# Side-chain replacements in a nanobody directed at a TubC docking domain protein

The target, a TubC N-terminal docking domain-containing protein from a Bacillota bacterium, posed a problem of mixed chemistry. Its largely helical site interspersed aliphatic and aromatic side chains with acidic and basic ones, so a binder had to cover nonpolar surface while leaving nearby charges either paired or exposed to water.

Target sequence: MVQLNAEDIIRGLKRLKSLAKQDILISSRAPDPELWLKTATARKEKYEALITLVEEHGVQRAYQIALDDYASLVALVPPDSDGSLTYAKGEEQALEIFFKTLGLNGDTLQDARSNRVEVGGA

Starting nanobody sequence: QVQLQESGGGLVQPGGSLRLSCAASGRPFSASGMGWFRQAPGKGREFVASISGRVGNTDYTDSVKGRFTISRDNAKNTMYLQMNNLKPEDTATYYCARNEFSIILPEEDLYKHWGQGTQVTVSS

The predicted pose of the binder on its target:
Amino acid sequence: MVQLNAEDIIRGLKRLKSLAKQDILISSRAPDPELWLKTATARKEKYEALITLVEEHGVQRAYQIALDDYASLVALVPPDSDGSLTYAKGEEQALEIFFKTLGLNGDTLQDARSNRVEVGGA
Amino acid sequence: QVQLQESGGGLVQPGGSLRLSCAASGRPFSASGMGWFRQAPGKGREFVASISGRVGNTDYTDSVKGRFTISRDNAKNTMYLQMNNLKPEDTATYYCARNEFSIILPEEDLYKHWGQGTQVTVSS
């Protein structure tokens, strides 16, 4: 396994944050502006949180928190009549991209998805 | 741009009740784990209760279980702490806090957004 140092991960997250900010700026031109705005905003904010987390707690702890967040955040997100779950889709996108930045493969992502908490089943 | 504002503190006799409110703005409220912490004079800040974002799981410190109830109203972007059967040892400044993830986190320093605090005094 290739180990990435914190500086490389932070640099990658900062680039991803910058791309999400660009998506926010152009969201009014998208086919679905509110969807684009909400998902891009969620990605930007998640990348900000992950940068701080890596800076203050290191890569291993950030990875574990991100896995737990992913497992509990969007596991079987039920359909929502008002679209309030669109932000959650952006958070899911950001976390999946973060895991790819760490070199995680699709099987690892599938394991994380399968650990998600069922809404309403608890 | 995230801001948190507590309210509802005051002076109450032992056995009394108070409800604290925490109004939040900025990032969508339902996406964040939220918590209440308290700090008595001369002591460090301690965890009181927390609530996860989407699932609504709750956790409490042992000394308040059965007496305090954390809840949230997403339509009002507000978290509450209902405090019943108050005791003098509950006297503290109570802070609401918001983490950047939708889970309950044990580390105080992972909560990056804090209110100014509201004073709760339990005294006869």

Nothing was measured in a laboratory; every structure and every effect was a computed prediction. Residues were numbered sequentially along each chain, without an antibody numbering scheme. All replacements were in the nanobody, and each mutant was compared with the parent sequence, meaning the best design up to that point.

## 1. A31I + V55Y + F101I

In the binder, A31 of CDR1 touched target Y87, V55 of CDR2 had no consistent partner, and F101 of CDR3 lay among target K46, A49, L50, L53, I65 and D69. The mutant came out far behind in the prediction and could not be placed reliably on the target. Loss of the well-surrounded aromatic ring was a plausible cause, although the replacements were not separated.

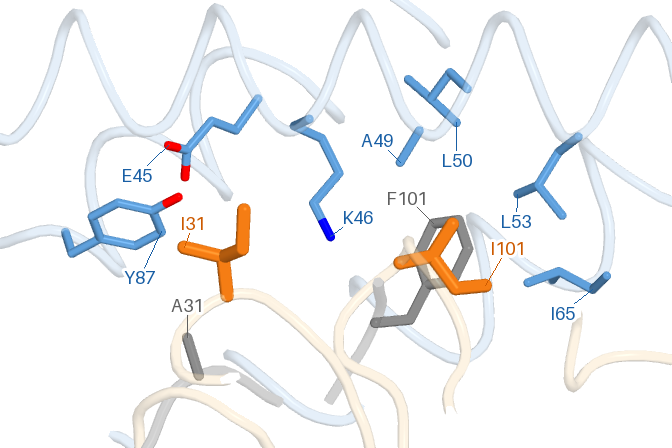
F101I and A31I, with old side chains in gray, new ones in orange, and target residues including K46, L53, I65 and Y87 in blue. Dashes in these pictures mark polar contacts in a single prediction; the description keeps to bonds found in a majority of the models.

## 2. P28F + R54M + I103W

Binder P28 rested on target Y87, and binder I103 on target D68. Binder R54 touched target L73 and formed a salt bridge with target E91. Much weaker binding was predicted, and no dependable arrangement of the complex emerged. Either the lost charge pair or the added aromatic bulk could have been responsible.

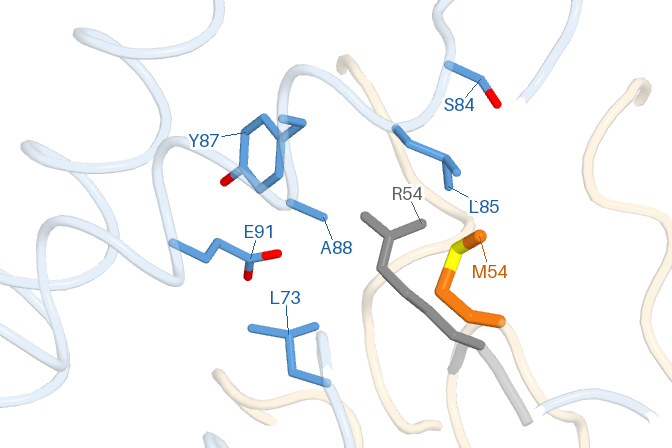
R54M, with the mutant laid onto the parent's pose, near target L73, Y87 and E91.

## 3. P28T + A31F + D109E

Binder P28 and A31 both contacted target Y87, while binder D109 hydrogen-bonded to target H57. This combination fell far behind in the prediction.

The nanobody shifted, bringing its T28 against target S84 and its F31 against target L76 and S84. Binder E109 kept the hydrogen bond but approached target E56, which lost its salt bridge with binder K112, and binder E100 neared target E45. Displacement from the tyrosine and repulsion between acids may both have contributed.

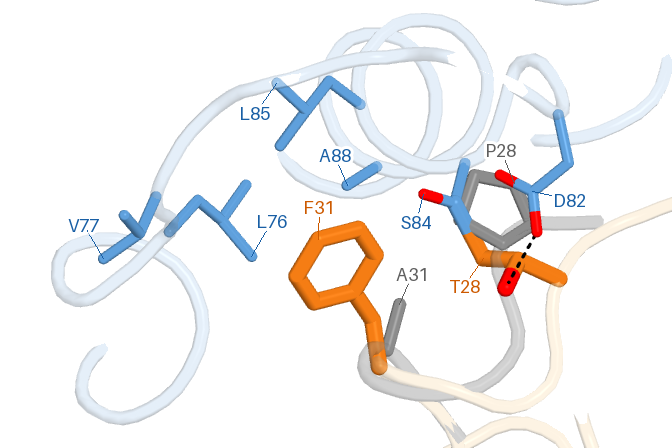
P28T and A31F, with the old binder laid onto the new pose, near target L76, D82 and S84.

## 4. I103F

Binder I103, in CDR3, lay against target D68. Phenylalanine here was predicted to bind much more weakly. The ring touched the same aspartate, and binder D109 moved near the like charge of target E56. These small changes hardly explained so large an effect, though a rigid ring may have fitted poorly against the helix.

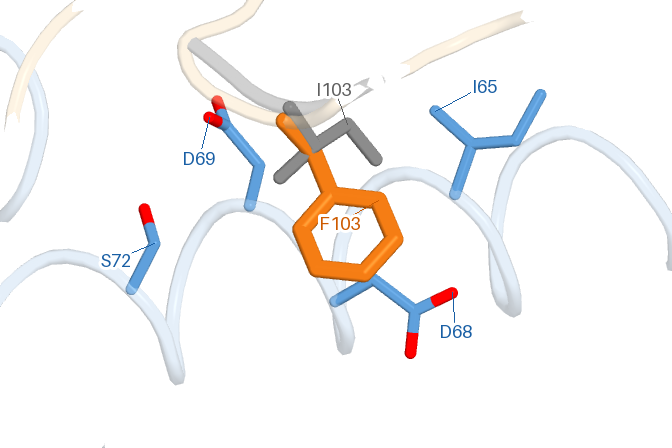
I103F beside target I65, D68, D69 and S72.

## 5. L105I + D109Y

Within CDR3, L105 contacted target I65 and D109 hydrogen-bonded to target H57. The prediction put the mutant far behind the parent sequence. Binder I105 only grazed target I65, and binder Y109 leaned on the histidine without a hydrogen bond. Binder S102 also lost a hydrogen bond to target D69, and binder K112 its salt bridge with target E56, suggesting a disturbance along the loop.

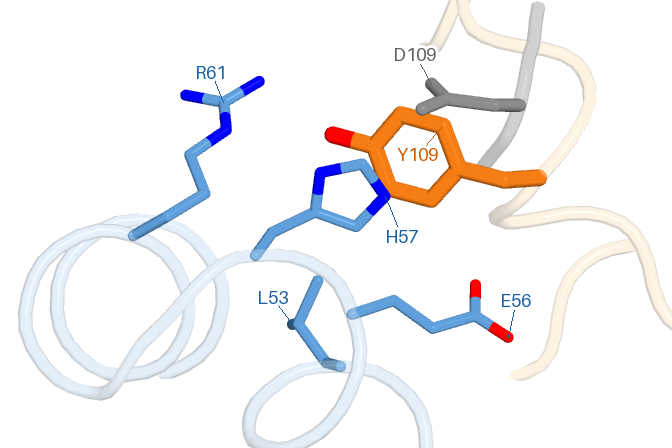
D109Y with target L53, E56, H57 and R61.

## 6. A31I + I103L

Binder A31 touched target Y87, and binder I103 touched target D68. Predicted binding was essentially unchanged, and the parent sequence was retained. Both new side chains kept those partners, and the leucine also reached target D69, but binder S102, L105 and L110 lost contacts. Aliphatic side chains appeared tolerable at both positions, with gains and losses perhaps cancelling.

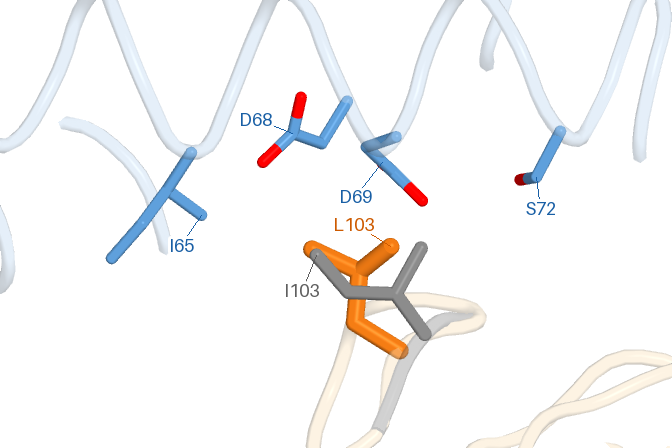
I103L alongside target I65, D68, D69 and S72.

## 7. P28T

The ring of binder P28 sat against target Y87. Its replacement by threonine came out behind in the prediction. Binder T28 contacted target S84 instead, binder A31 left target Y87, and binder L110 left target I65. A new salt bridge from binder R27 to target E45 apparently did not compensate. In this background, proline may have helped hold CDR1 against the tyrosine.

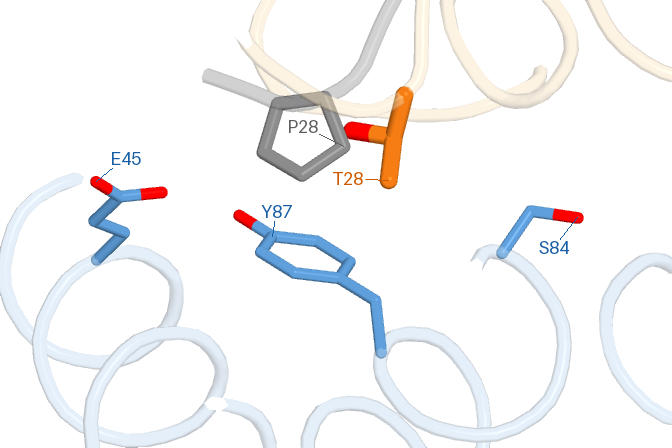
P28T with target E45, S84 and Y87.

## 8. E100D

Binder E100, in CDR3, made a backbone hydrogen bond to target K46 and touched target A49. The mutant was predicted to bind more tightly and became the parent sequence. Aspartate made the same contacts, so these did not explain the gain. One possibility was that the shorter side chain held its negative charge more comfortably near target E45.

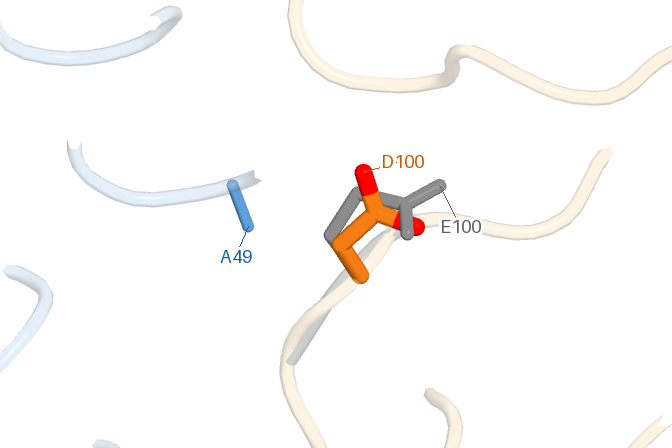
E100D next to target A49.

## 9. P28T + A31F

In the parent sequence, now carrying D100, binder P28 and A31 still rested on target Y87. The mutant came out about level in the prediction and was not carried forward. Binder T28 had no lasting partner, and binder F31 touched target S84. The phenylalanine may have offset the lost tyrosine contacts. The contrast with mutant 3 could have reflected the absence of D109E, the presence of D100, or both.

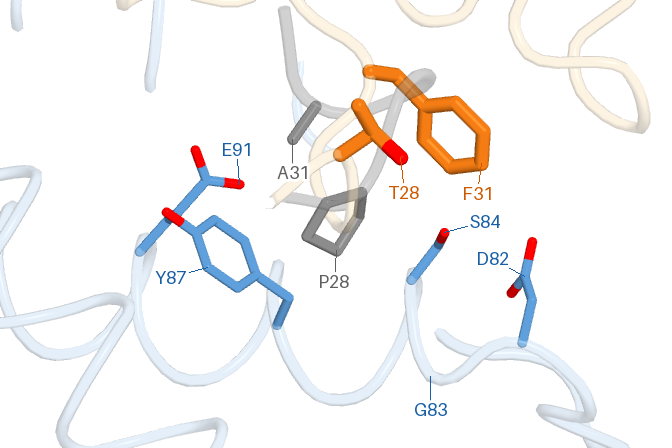
A31F and P28T near target D82, S84, Y87 and E91.

## 10. D109L

Binder D109 hydrogen-bonded to target H57 while lying close to the like charge of target E56. Weaker binding was predicted with leucine, which found no regular contact on the target. Although binder F101 regained contact with target L50, removing the repulsion was evidently worth less than keeping the histidine engaged.

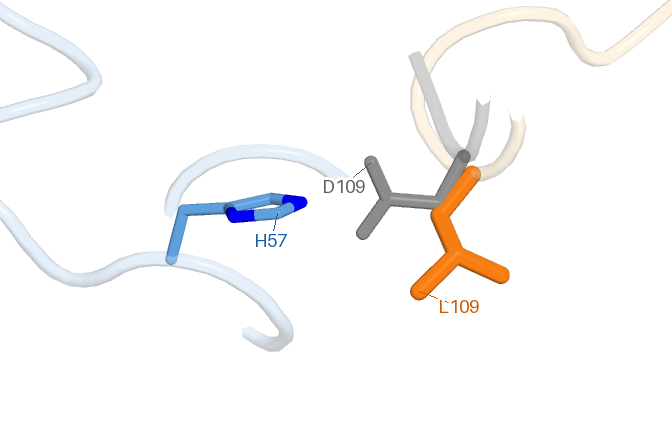
D109L and target H57.

## 11. P28R

Binder P28 offered target Y87 a compact, uncharged surface. The arginine mutant finished behind in the prediction. It still touched the tyrosine and gained a salt bridge with target E91, but it also approached the positive charge of target K46, and binder A31 lost contact with target Y87. These costs probably outweighed the new ion pair.

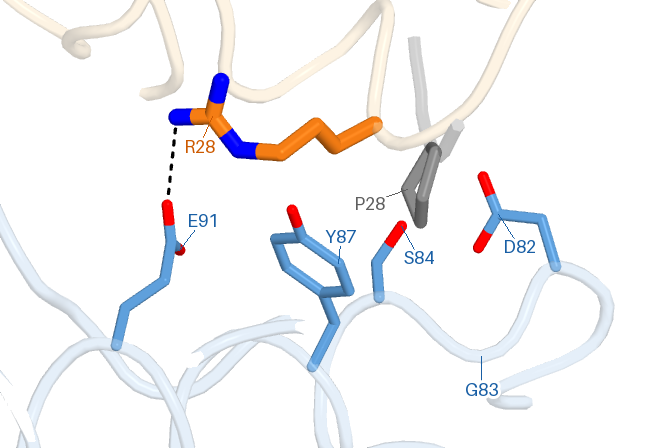
P28R among target D82, S84, Y87 and E91.

## 12. A31N + D109L

Binder A31 contacted target Y87, and binder D109 bonded to target H57 near target E56. This pair was predicted to bind much more weakly. Binder N31 turned to target S84 and hydrogen-bonded to its backbone, while binder L109 only brushed target E56. The deficit exceeded that of D109L alone, suggesting that the polar contact was a poor exchange for nonpolar contact with the tyrosine.

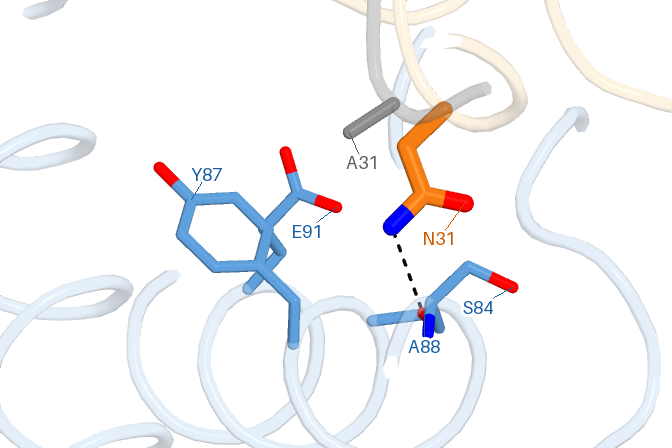
A31N with target S84, Y87, A88 and E91.

## 13. R27V + P28A + F101P

Binder R27 formed a salt bridge with target E45, binder P28 touched target Y87, and binder F101 lay among target K46, A49, L53, I65 and D69. The mutant ended far behind in the prediction, with its position on the target unresolved. Proline removed the aromatic ring and would have constrained the CDR3 backbone, a likely liability, though the CDR1 replacements may have shared the blame.

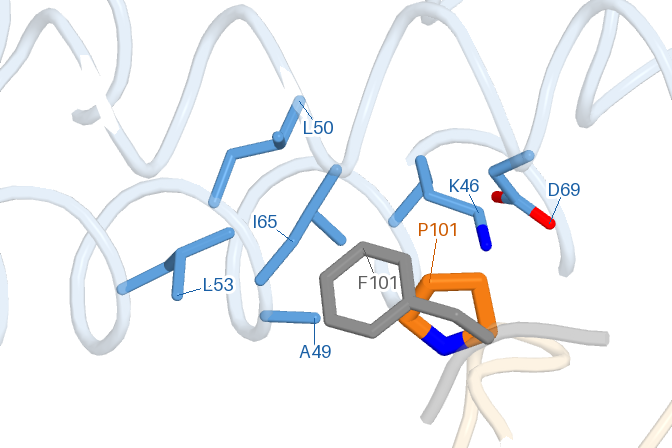
F101P, with the mutant laid onto the parent's pose, among target K46, A49, L53, I65 and D69.

## 14. R54Y + P106R

Binder R54 touched target L73 and paired with target E91, whereas P106 in CDR3 had no stable partner. The mutant came out ahead in the prediction, and both replacements entered the parent sequence.

Binder Y54 lay against target L73, L76, S84 and A88 and hydrogen-bonded to target E91. Binder R106 remained unengaged, while binder L105 left target I65 and binder D109 lost its hydrogen bond to target H57. Tyrosine plausibly suited this patch by covering nonpolar surface while still offering the acid a hydroxyl group, but its effect was not separated from that of P106R.

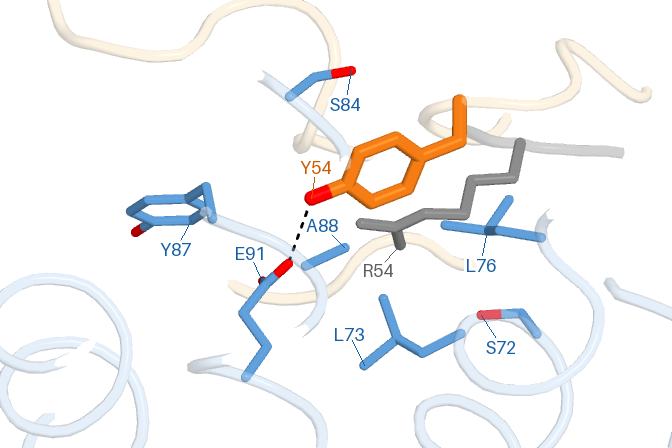
R54Y with target L73, L76, S84, A88 and E91.

## 15. Y54F + D109E

Binder Y54 linked the patch around target L73 and L76 to target E91, and binder D109 now simply rested on target H57. The mutant was predicted to bind more weakly. Lacking the hydroxyl, binder F54 lost the hydrogen bond and settled against target L76, P78 and S84, while binder E109 stayed on the histidine. CDR1 gained contacts elsewhere, but its A31 left target Y87. The hydroxyl may have positioned the ring, although a cost from the longer acid could not be excluded.

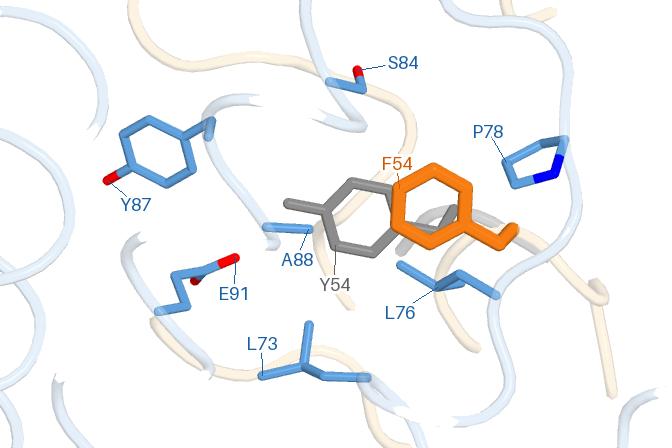
Y54F near target L73, L76, P78, S84 and E91.

## 16. Y54F + F101M

Binder Y54 covered the leucine patch and bonded to target E91, while binder F101 spanned target K46, A49, L53, I65 and D69. Replacing both left the mutant far behind in the prediction. Binder F54 retained only target L76 and S84, and binder M101 no longer reached target A49. Beyond the missing hydroxyl, flexible methionine probably filled the space less well than a flat ring.

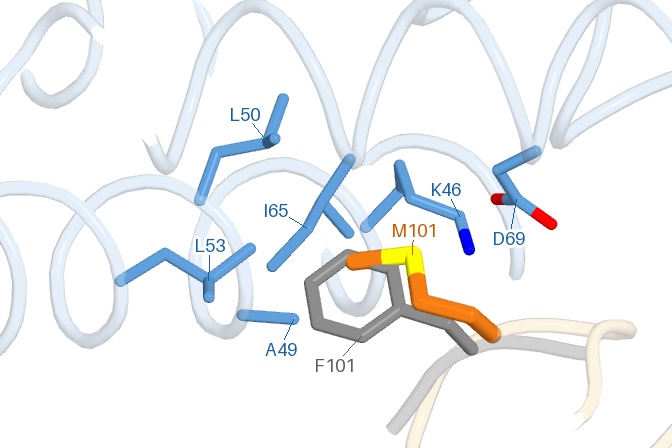
F101M amid target K46, A49, L50, L53, I65 and D69.

## 17. I103R

Binder I103 lay against the acidic target residues D68 and D69. Much weaker binding was predicted for the arginine mutant. Binder R103 formed a salt bridge with target D68 and touched target I65, but also came near target R61. That repulsion, the cost of partly desolvating a charge, or excess size, as suspected for phenylalanine here, may have overridden the attraction.

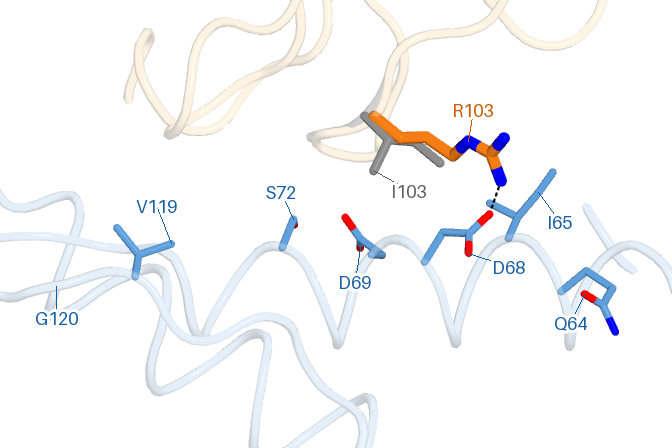
I103R beside target Q64, I65, D68, D69 and S72.

## 18. P28T + S32F + D100N

Binder P28 touched target Y87, binder S32 had no persistent contact, and binder D100 met target A49 and made a backbone hydrogen bond to target K46. The mutant was predicted to bind more tightly, and all three replacements were kept.

Binder T28 and F32 both lay against target Y87, while binder N100 preserved the aspartate's contacts without its charge. The added ring may have held CDR1 on the tyrosine, making proline dispensable, and the neutral amide may have eased repulsion near target E45. No single replacement could be given the credit.

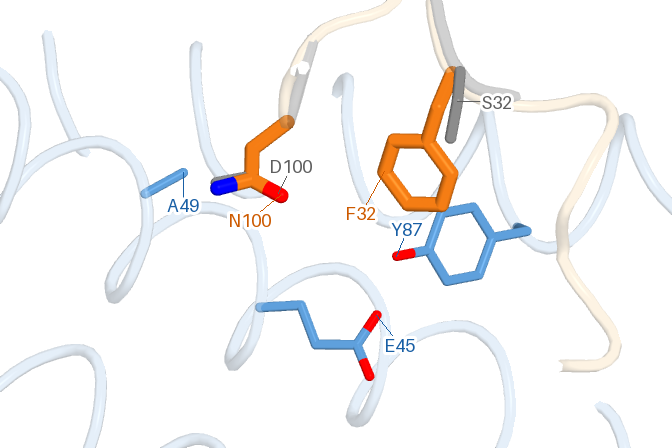
D100N and S32F with target E45, A49 and Y87.

## The resulting design and the preferences of the site

Mutant 18 was the best design overall and came out far ahead of the starting nanobody in the prediction, with a confidently modelled interface. It carried P28T + S32F + R54Y + E100N + P106R.

Final nanobody sequence: QVQLQESGGGLVQPGGSLRLSCAASGRTFSAFGMGWFRQAPGKGREFVASISGYVGNTDYTDSVKGRFTISRDNAKNTMYLQMNNLKPEDTATYYCARNNFSIILREEDLYKHWGQGTQVTVSS

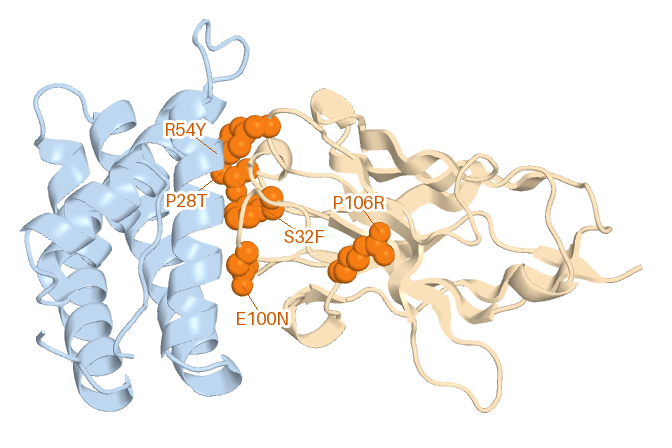
The whole final complex, with the target in pale blue, the binder in pale orange, and side chains that differ from the start as orange spheres.

The predictions favored aromatic binder side chains in three places. In CDR3, F101 lay among target K46, A49, L53, I65 and D69, and every mutant lacking it fell far behind, although it was never replaced alone. In CDR2, Y54 supplied both a ring for target L73 and L76 and a hydroxyl for target E91. In CDR1, F32 joined the smaller T28 and A31 around target Y87.

Around these, the predictions favored a short polar side chain at binder position 100, isoleucine or leucine at 103, and aspartate at 109 beside target H57. The final interface also retained hydrogen bonds from binder S102 to target D69 and added one to target S72. Binder L110 rested on target H57 and I65, and binder E107 and K112 formed salt bridges with target R61 and E56, respectively; none of these four positions was varied.

The predictions disfavored large side chains at binder position 103, leucine at 109, and most changes that drew CDR1 away from target Y87. They also disfavored arginine at binder positions 28 and 103, where each new salt bridge brought a like charge close by.